Interviewer: The target is a zinc finger CGNR domain-containing protein from Actinomycetes: MDFASYADLAIELVNSSAPAEDSLRDLDSLQRLLKIRPHLSGRVTHRDLDAMRQLRESLRAIFAAAARGDEEEAVERLNTLLIQHPIQPQLSGHDGQRWHLHLTEGGSVPDRYAAGAAMGLAVKISDHGLDRLGTCRAAGCDNVFFDTTADRSRRYCSEHCAARSDDPRPAHAPPGPDGESPR

The starting minibinder is: SFFEEAEFLVKVLSIQQRVYARHGGAPPGSRELDLRDVARAIRAIERSPFARDPRSRRFLRQLRRLYRAAAA

Predicted structure:
Amino acid sequence: MDFASYADLAIELVNSSAPAEDSLRDLDSLQRLLKIRPHLSGRVTHRDLDAMRQLRESLRAIFAAAARGDEEEAVERLNTLLIQHPIQPQLSGHDGQRWHLHLTEGGSVPDRYAAGAAMGLAVKISDHGLDRLGTCRAAGCDNVFFDTTADRSRRYCSEHCAARSDDPRPAHAPPGPDGESPR
Amino acid sequence: SFFEEAEFLVKVLSIQQRVYARHGGAPPGSRELDLRDVARAIRAIERSPFARDPRSRRFLRQLRRLYRAAAA
């Protein structure tokens, strides 16, 4: 698994509730969500589907707390997920050619997903800061994003949401001069 | 890449250690990384064709620091 994508697990799950298609609508939809991540896939039950829905809302709450500047709440919520979904890190390699990290050895699909998503976010936050976590400002959109702009100017999860909000600021604004652009 | 995985591992272990210490200990179902696996990874990187790469050397310093901290 590409380690740069662990934080993407969180964003992908939160954004799976897009108005037209909810990937957590039923077991078949959940299986399709998981299909692109074979190491996290497996047999799922209706209890797992409910656990994934709860996880989605727990992750959304972290982004929401961060976006309003409540760092204590964001950290507390993230640490709760890290405690609830512990990891069993294992470093392994084949013939000395490729070393890779396994974060979990077992557990249900929701537990494995949660452990990866929460740790991926924790690493991103440690590297870049909580203020990179954002919520989409478009009307009726509950999507989240990780802001990679130099001036922290991203306001929308996508170009679609930016366009329908009649806001010229793109989803991925180019870096500003000298990195920061305070308001 | 191999160096991105190594850097990620060091960050993961640091975060795990800090979070569990604040919680008052490791929760049920957790496991710490086996120091034998860390030692094997150190030896493998030292023998690799990328051993002299600055990223490999930085990662080796981090793994050795982690090993010393966990062994103490």

All structures and binding outcomes here are computed predictions, not measurements.

The first step is S30R/F59W. Binder Ser30 only grazes target Pro86, Ile87 and Gln88, and binder Phe59 makes no lasting contact. Should I worry about binding?

Designer: No, predicted binding improves greatly, and this becomes the parent sequence. The pose shifts, with Arg30 lying against target Pro86 and hydrogen-bonding to the Ile87 backbone. Trp59 stays off the interface. Arginine's reach may help secure this loop, though neither substitution is tested alone.

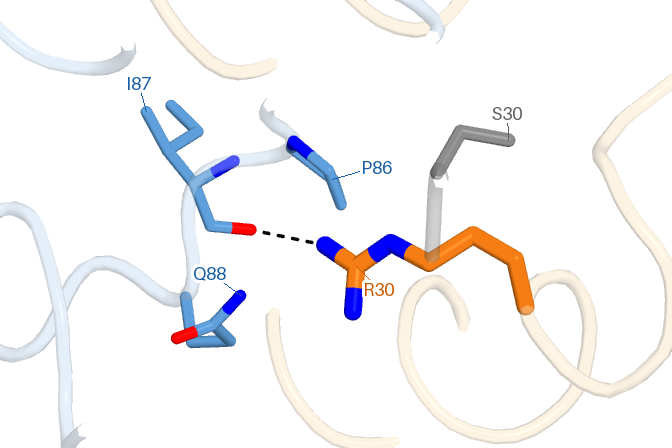
S30R near target Pro86, Ile87 and Gln88, with the old binder overlaid on the new pose (old side chain gray, new orange, target blue). Here and below, any dashes link polar atoms that lie close in one sampled model; the text counts only contacts that most of the models share.

Interviewer: Binder Arg36 forms a salt bridge with target Glu105, and binder Pro49 brushes target Trp99. Does R36W/P49T retain, exceed or fall short of the parent's binding?

Designer: It falls short in the prediction. Neither new residue holds a target contact. Tryptophan cannot pair with a negative charge, so the lost salt bridge is a plausible cause.

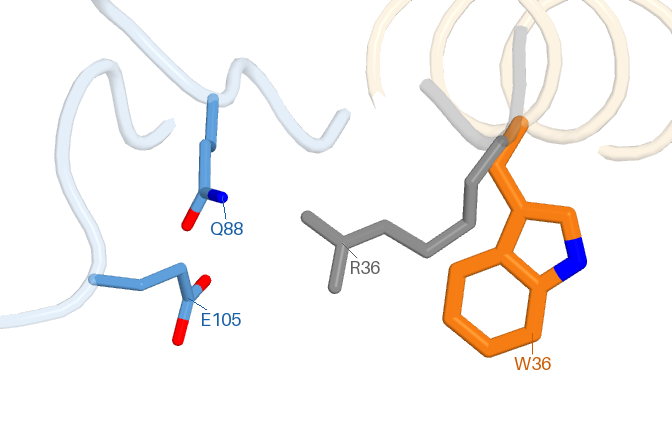
R36W with target Gln88 and Glu105.

Interviewer: A6R/R36V replaces that arginine along with binder Ala6, which skims target Leu91. Is the association less stable?

Designer: Yes, the modelled association is much less stable. The salt bridge disappears, and Arg6 settles on target Trp99 while binder Phe2 and Glu5 lose it. Displacing those neighbours may compound the damage.

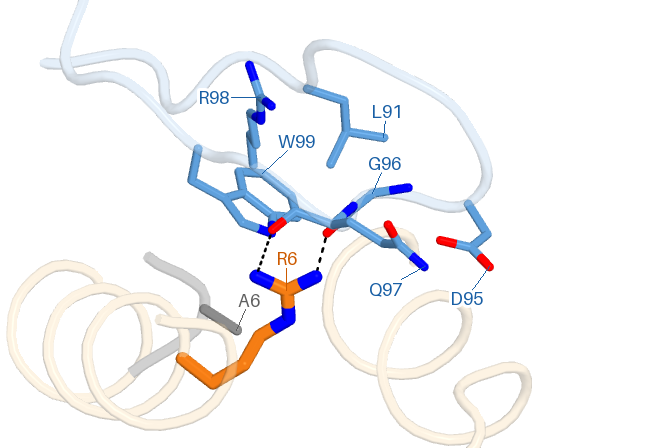
A6R with target Leu91 and the stretch from Asp95 to Trp99.

Interviewer: Binder Leu9, in the first helix, rests on target Pro89, Leu91 and Leu101. Does L9V/R36W damage binding?

Designer: It does; predicted binding suffers badly. Val9 reaches only target Pro89, and the salt bridge goes again. The drop exceeds that of R36W/P49T, suggesting valine is too short for this hydrophobic patch.

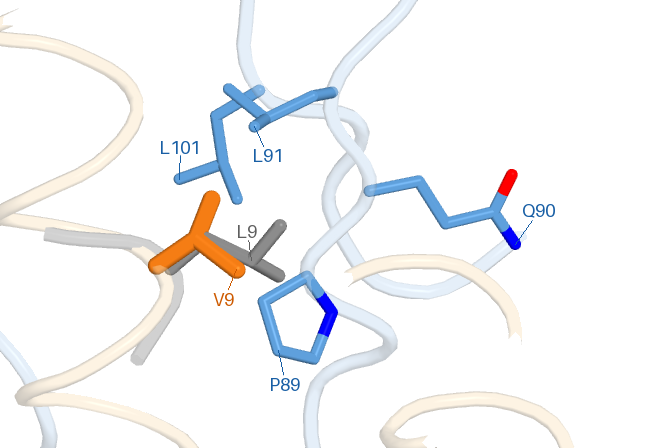
L9V with target Pro89, Leu91 and Leu101.

Interviewer: Binder Phe2 touches target Leu91 and Trp99. Binder Arg40 meets target Gln90, pairs with Glu105 and hydrogen-bonds to the Gln88 and Pro89 backbone. How does F2L/R40Y bind compared with the parent?

Designer: Much more weakly, by prediction. Leu2 keeps only target Trp99, while Tyr40 moves to target Leu91 and Trp99. The binder's Arg36 salt bridge also breaks. The new packing probably cannot replace the second helix's polar network.

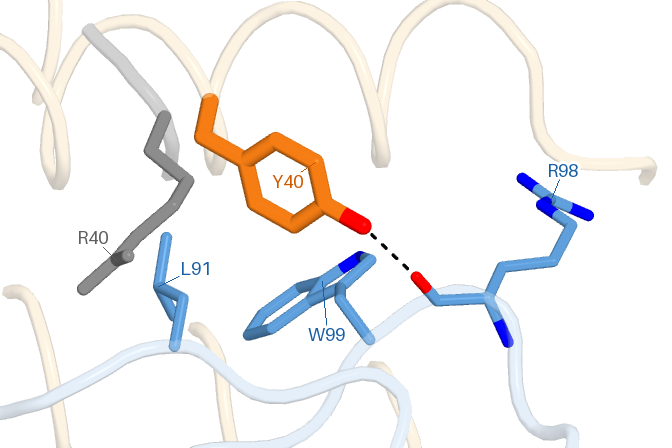
R40Y near target Leu91, Arg98 and Trp99, with the old binder overlaid on the new pose.

Interviewer: F2H/V12R changes Phe2 again, plus binder Val12, which sits against target Ile87, Pro89 and Met119. Would swapping it in improve our hit?

Designer: No, it is a large predicted setback. The binder has no reliable placement, so I cannot describe new contacts. Burying a long, charged arginine among nonpolar residues is a likely problem, though His2 may contribute.

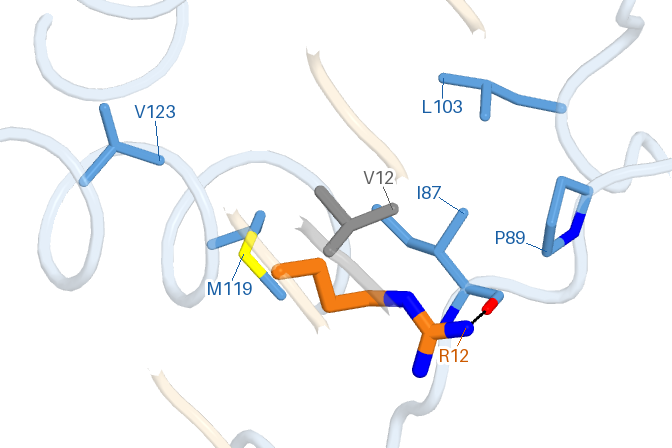
V12R with target Ile87, Pro89 and Met119.

Interviewer: Binder Phe8 contacts target Tyr6, Leu101, Leu103 and Val123, and binder Ile15 contacts target Met119, Ala122 and Val123. I'm worried F8I/I15V might wreck binding. Should I be?

Designer: No, it seems to leave predicted binding alone, and the parent stays. Ile8 touches target Phe3 and Leu101, Val15 keeps target Met119, and binder Val12 gains target Phe3. Smaller hydrophobic residues apparently suffice here.

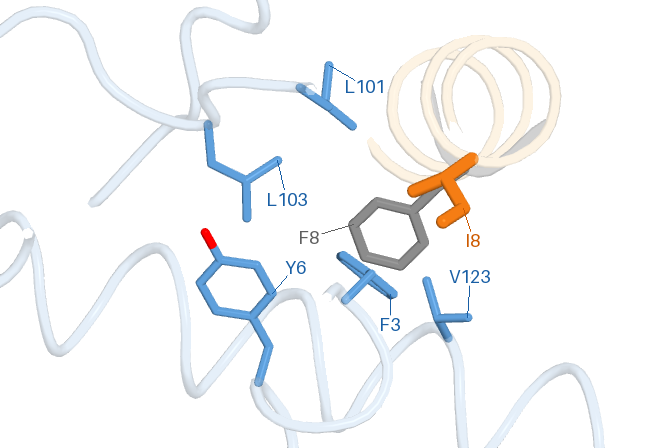
F8I with target Phe3, Tyr6, Leu101, Leu103 and Val123.

Interviewer: V12A/D34L trims Val12 in its nonpolar site and replaces binder Asp34, which has no lasting contact. Does it match, exceed or trail the parent's binding?

Designer: It is predicted to exceed it, and becomes the parent sequence. Ala12 touches only target Met119, and Leu34 stays off the target. Binder Phe8 gains target Met119, while binder Gln16 meets target Pro86 and moves its hydrogen bond from the Ile87 backbone to that of Leu82. Alanine may let the helix settle better, but Leu34 could also matter.

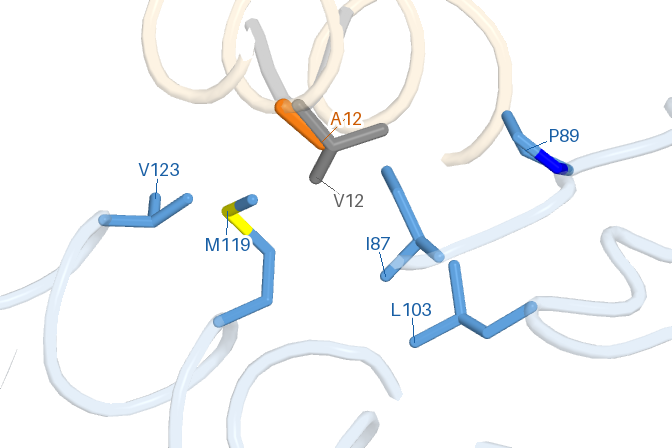
V12A with target Ile87, Pro89 and Met119.

Interviewer: Binder Val19 nestles against target Asn79, Leu82 and Ile83. Binder Asp37 lies on target Gln88 and Pro89, near the like-charged Glu105. Does V19H/D37L destabilize the association?

Designer: Yes, it is predicted to be far less stable, with no dependable pose to inspect. Histidine may be too bulky and polar for valine's site, or leucine may suit the target loop poorly.

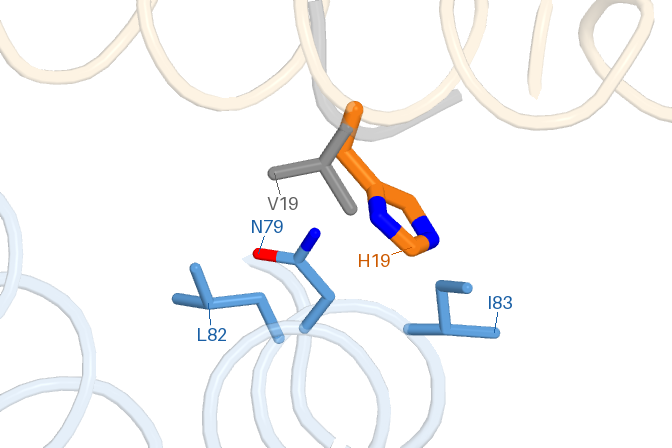
V19H overlaid on the earlier pose, with target Asn79, Leu82 and Ile83.

Interviewer: F2Y/D37E lengthens that aspartate and adds a hydroxyl to binder Phe2, beside target Leu91 and Trp99. Does it harm binding?

Designer: It does; computed binding suffers. Both new residues keep the same partners, so their contacts don't explain it. Elsewhere, binder Glu5 loses target Phe3 and Leu91, perhaps outweighing a new salt bridge from binder Arg22 to target Glu76.

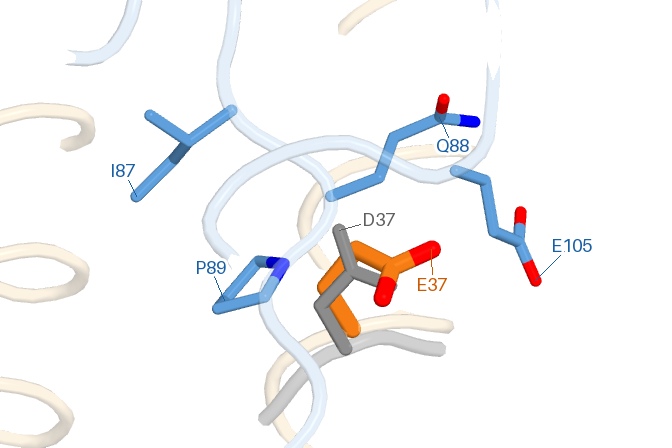
D37E with target Gln88, Pro89 and Glu105.

Interviewer: Binder Glu5 lies among target Phe3, Leu91, Trp99, His100 and Leu101, while binder Leu33 grazes target Gln88. How does E5K/L33D compare?

Designer: It is expected to bind much like the parent, which stays. Lys5 keeps those partners and hydrogen-bonds to the target's Trp99 backbone. Asp33 makes no lasting contact, and binder Arg36 loses its salt bridge. Packing seems to matter more than charge at position 5.

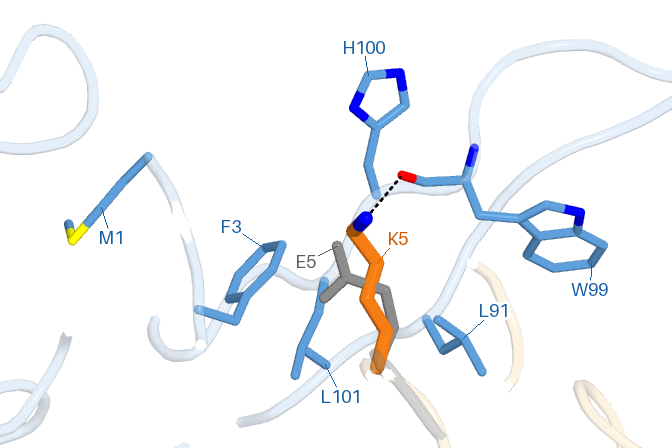
E5K with target Phe3, Leu91, Trp99, His100 and Leu101.

Interviewer: Binder Leu9 and Leu13 share target Pro89, with the former also covering target Leu91 and Leu101. Would moving to L9N/L13S improve our hit?

Designer: No, the prediction is a setback. Asn9 loses target Leu91, Ser13 hardly reaches Pro89, and binder Arg40 loses its hydrogen bond to that proline's backbone. Polar side chains probably cover this greasy surface poorly.

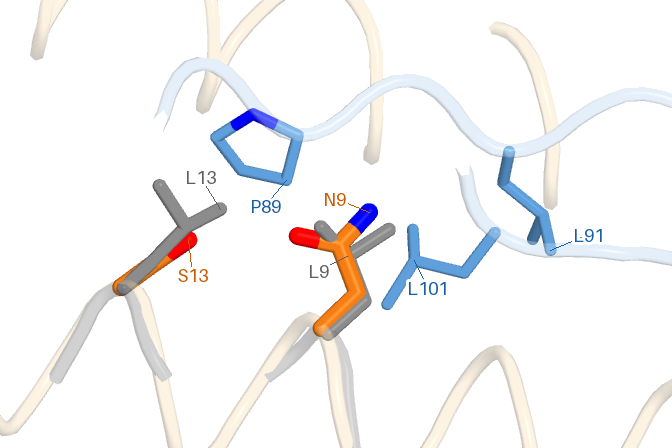
L9N and L13S with target Pro89, Leu91 and Leu101.

Interviewer: E5L/R22A changes Glu5, in its site by target Trp99, and binder Arg22, which skims target Val75 and Asn79. Should I fear for binding?

Designer: No, predicted binding is about unchanged, and the parent stays. Leu5 keeps target Leu91, Trp99 and His100, while Ala22 sits clear. Neither original charge appears essential.

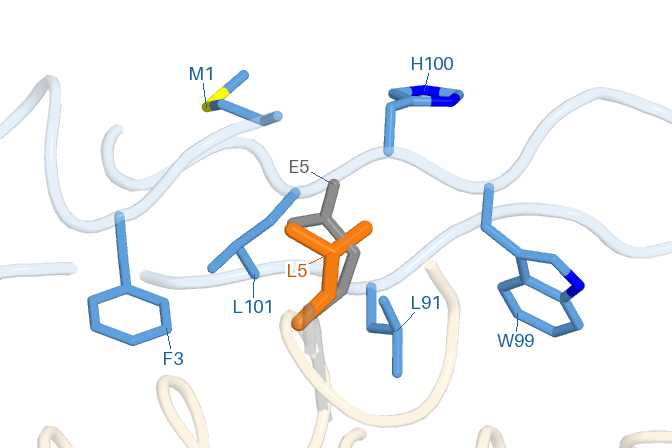
E5L with target Phe3, Leu91, Trp99 and His100.

Interviewer: Binder Lys11 rests on target Val123 and forms a salt bridge with Asp127, while binder Pro27 brushes target Ile83. Does K11V/P27I retain, exceed or fall short of the parent's binding?

Designer: Its modelled binding falls short. Val11 keeps the packing without the salt bridge, and Ile27 remains marginal. Binder Gln16 also loses its contacts. The missing charge pair is probably part of the cost.

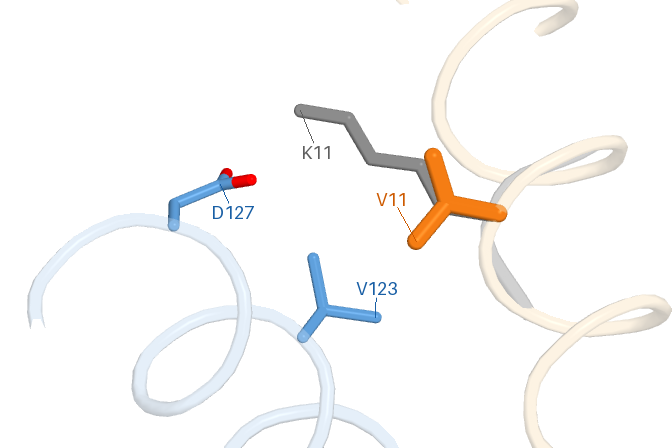
K11V with target Val123 and Asp127.

Interviewer: I15M/D37L alters binder Ile15, on target Met119, Ala122 and Val123, and binder Asp37, on target Gln88 and Pro89. Is the complex less stable?

Designer: Yes, far less stable in the prediction. Met15 loses target Val123, Leu37 loses target Pro89, and binder Glu5 sheds packing. Both variants containing D37L fare very poorly, which casts suspicion on it without isolating it.

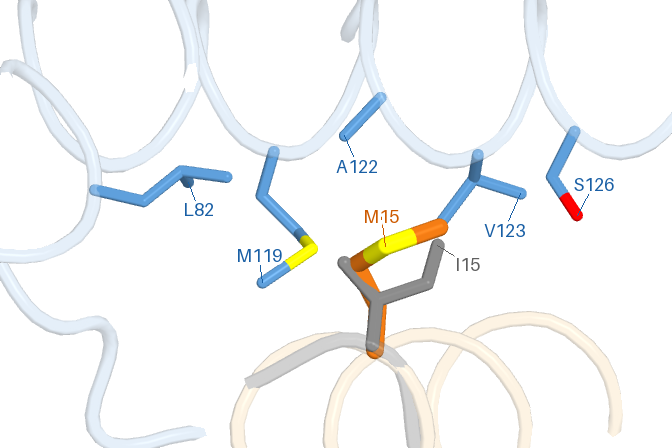
I15M with target Met119, Ala122 and Val123.

Interviewer: E5I/A12F replaces Glu5 again and enlarges binder Ala12, which touches target Met119. Does that damage binding?

Designer: It does; predicted binding weakens. Ile5 keeps glutamate's partners. Phe12 spreads over the target's hydrophobic surface, including Tyr6, Leu101 and Leu103, but binder Phe8 loses those very residues. The rings likely compete for the same space.

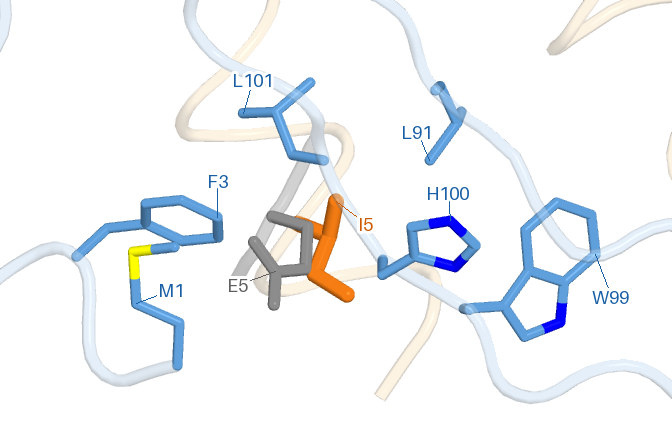
E5I with target Phe3, Leu91, Trp99, His100 and Leu101.

Interviewer: In the parent, binder Phe8 spans target Phe3, Tyr6, Leu101, Leu103, Met119 and Val123, and binder Ser48 touches target Trp99. How does F8T/S48W bind by comparison?

Designer: More weakly, as modelled. Thr8 keeps only target Phe3 and Leu101, and Trp48 holds no contact. Threonine is probably too small and polar here, though the loss at position 48 may contribute.

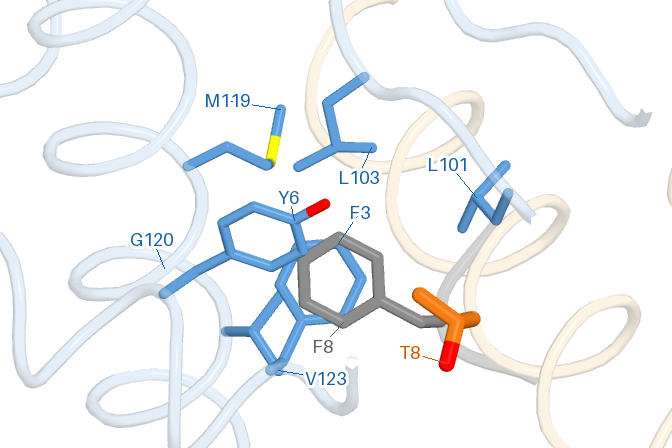
F8T with target Phe3, Tyr6, Leu101, Leu103, Met119 and Val123.

Interviewer: Binder Gln16 hydrogen-bonds to the target's Leu82 backbone and touches Pro86, while binder Arg18 grazes target Ser126. Would Q16W/R18N give us a better hit?

Designer: No, it is a major predicted setback. Trp16 contacts target Leu82, Ile83, Pro86, Ile87 and Met119 but lacks the hydrogen bond, and Asn18 sits clear. Binder Val19 loses target Leu82, so the bulky ring may crowd its neighbour.

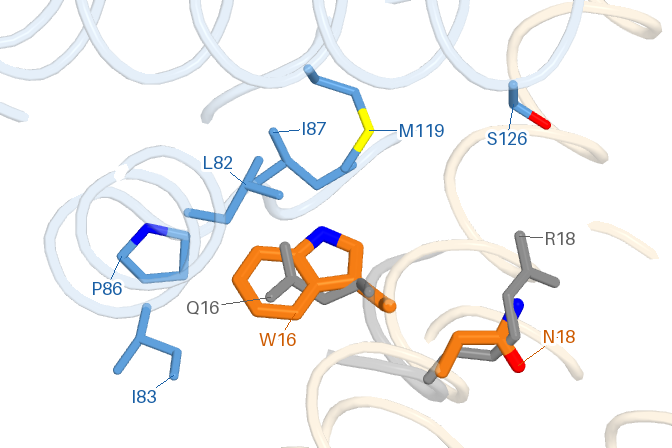
Q16W and R18N with target Leu82, Ile83, Pro86, Ile87, Met119 and Ser126.

Interviewer: Which design ranks highest overall?

Designer: The one carrying V12A/S30R/D34L/F59W, predicted to bind far better than the start: SFFEEAEFLVKALSIQQRVYARHGGAPPGRRELLLRDVARAIRAIERSPFARDPRSRRWLRQLRRLYRAAAA

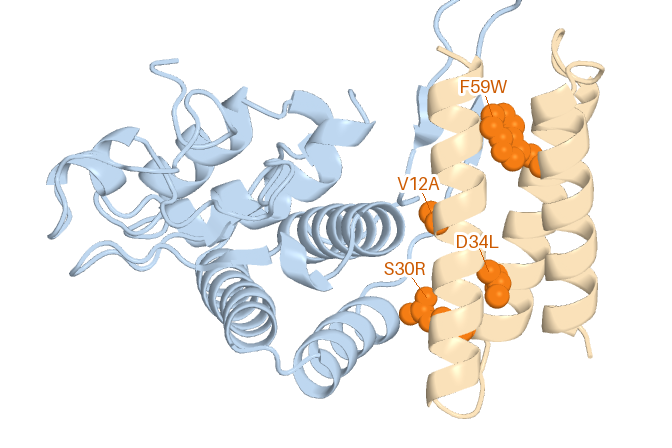
The final complex, with the target pale blue, the binder pale orange and side chains that differ from the start as orange spheres.

Interviewer: What does this target want from a binder?

Designer: The predictions favor a hydrophobic face on the first helix. Binder Phe2 covers target Leu91 and Trp99, while binder Phe8, Leu9, Leu13 and Ile15 cover the surface around target Pro89, Leu101, Met119 and Val123. Binder Val19 fits against target Leu82 and Ile83. Position 12 does best small, and position 5 tolerates either charge or leucine.

Around that face, they favor polar links: binder Lys11 to target Asp127, binder Arg36 and Arg40 to target Glu105, and binder Gln16 and Arg40 to the target backbone. Binder Arg30 and Asp37 line the target loop from Pro86 to Pro89.

Because substitutions come in pairs, each preference is an inference. Still, the predictions argue against bulk at binder positions 12 and 16, polar residues on the hydrophobic face, replacing Asp37, and trading salt bridges for uncharged side chains.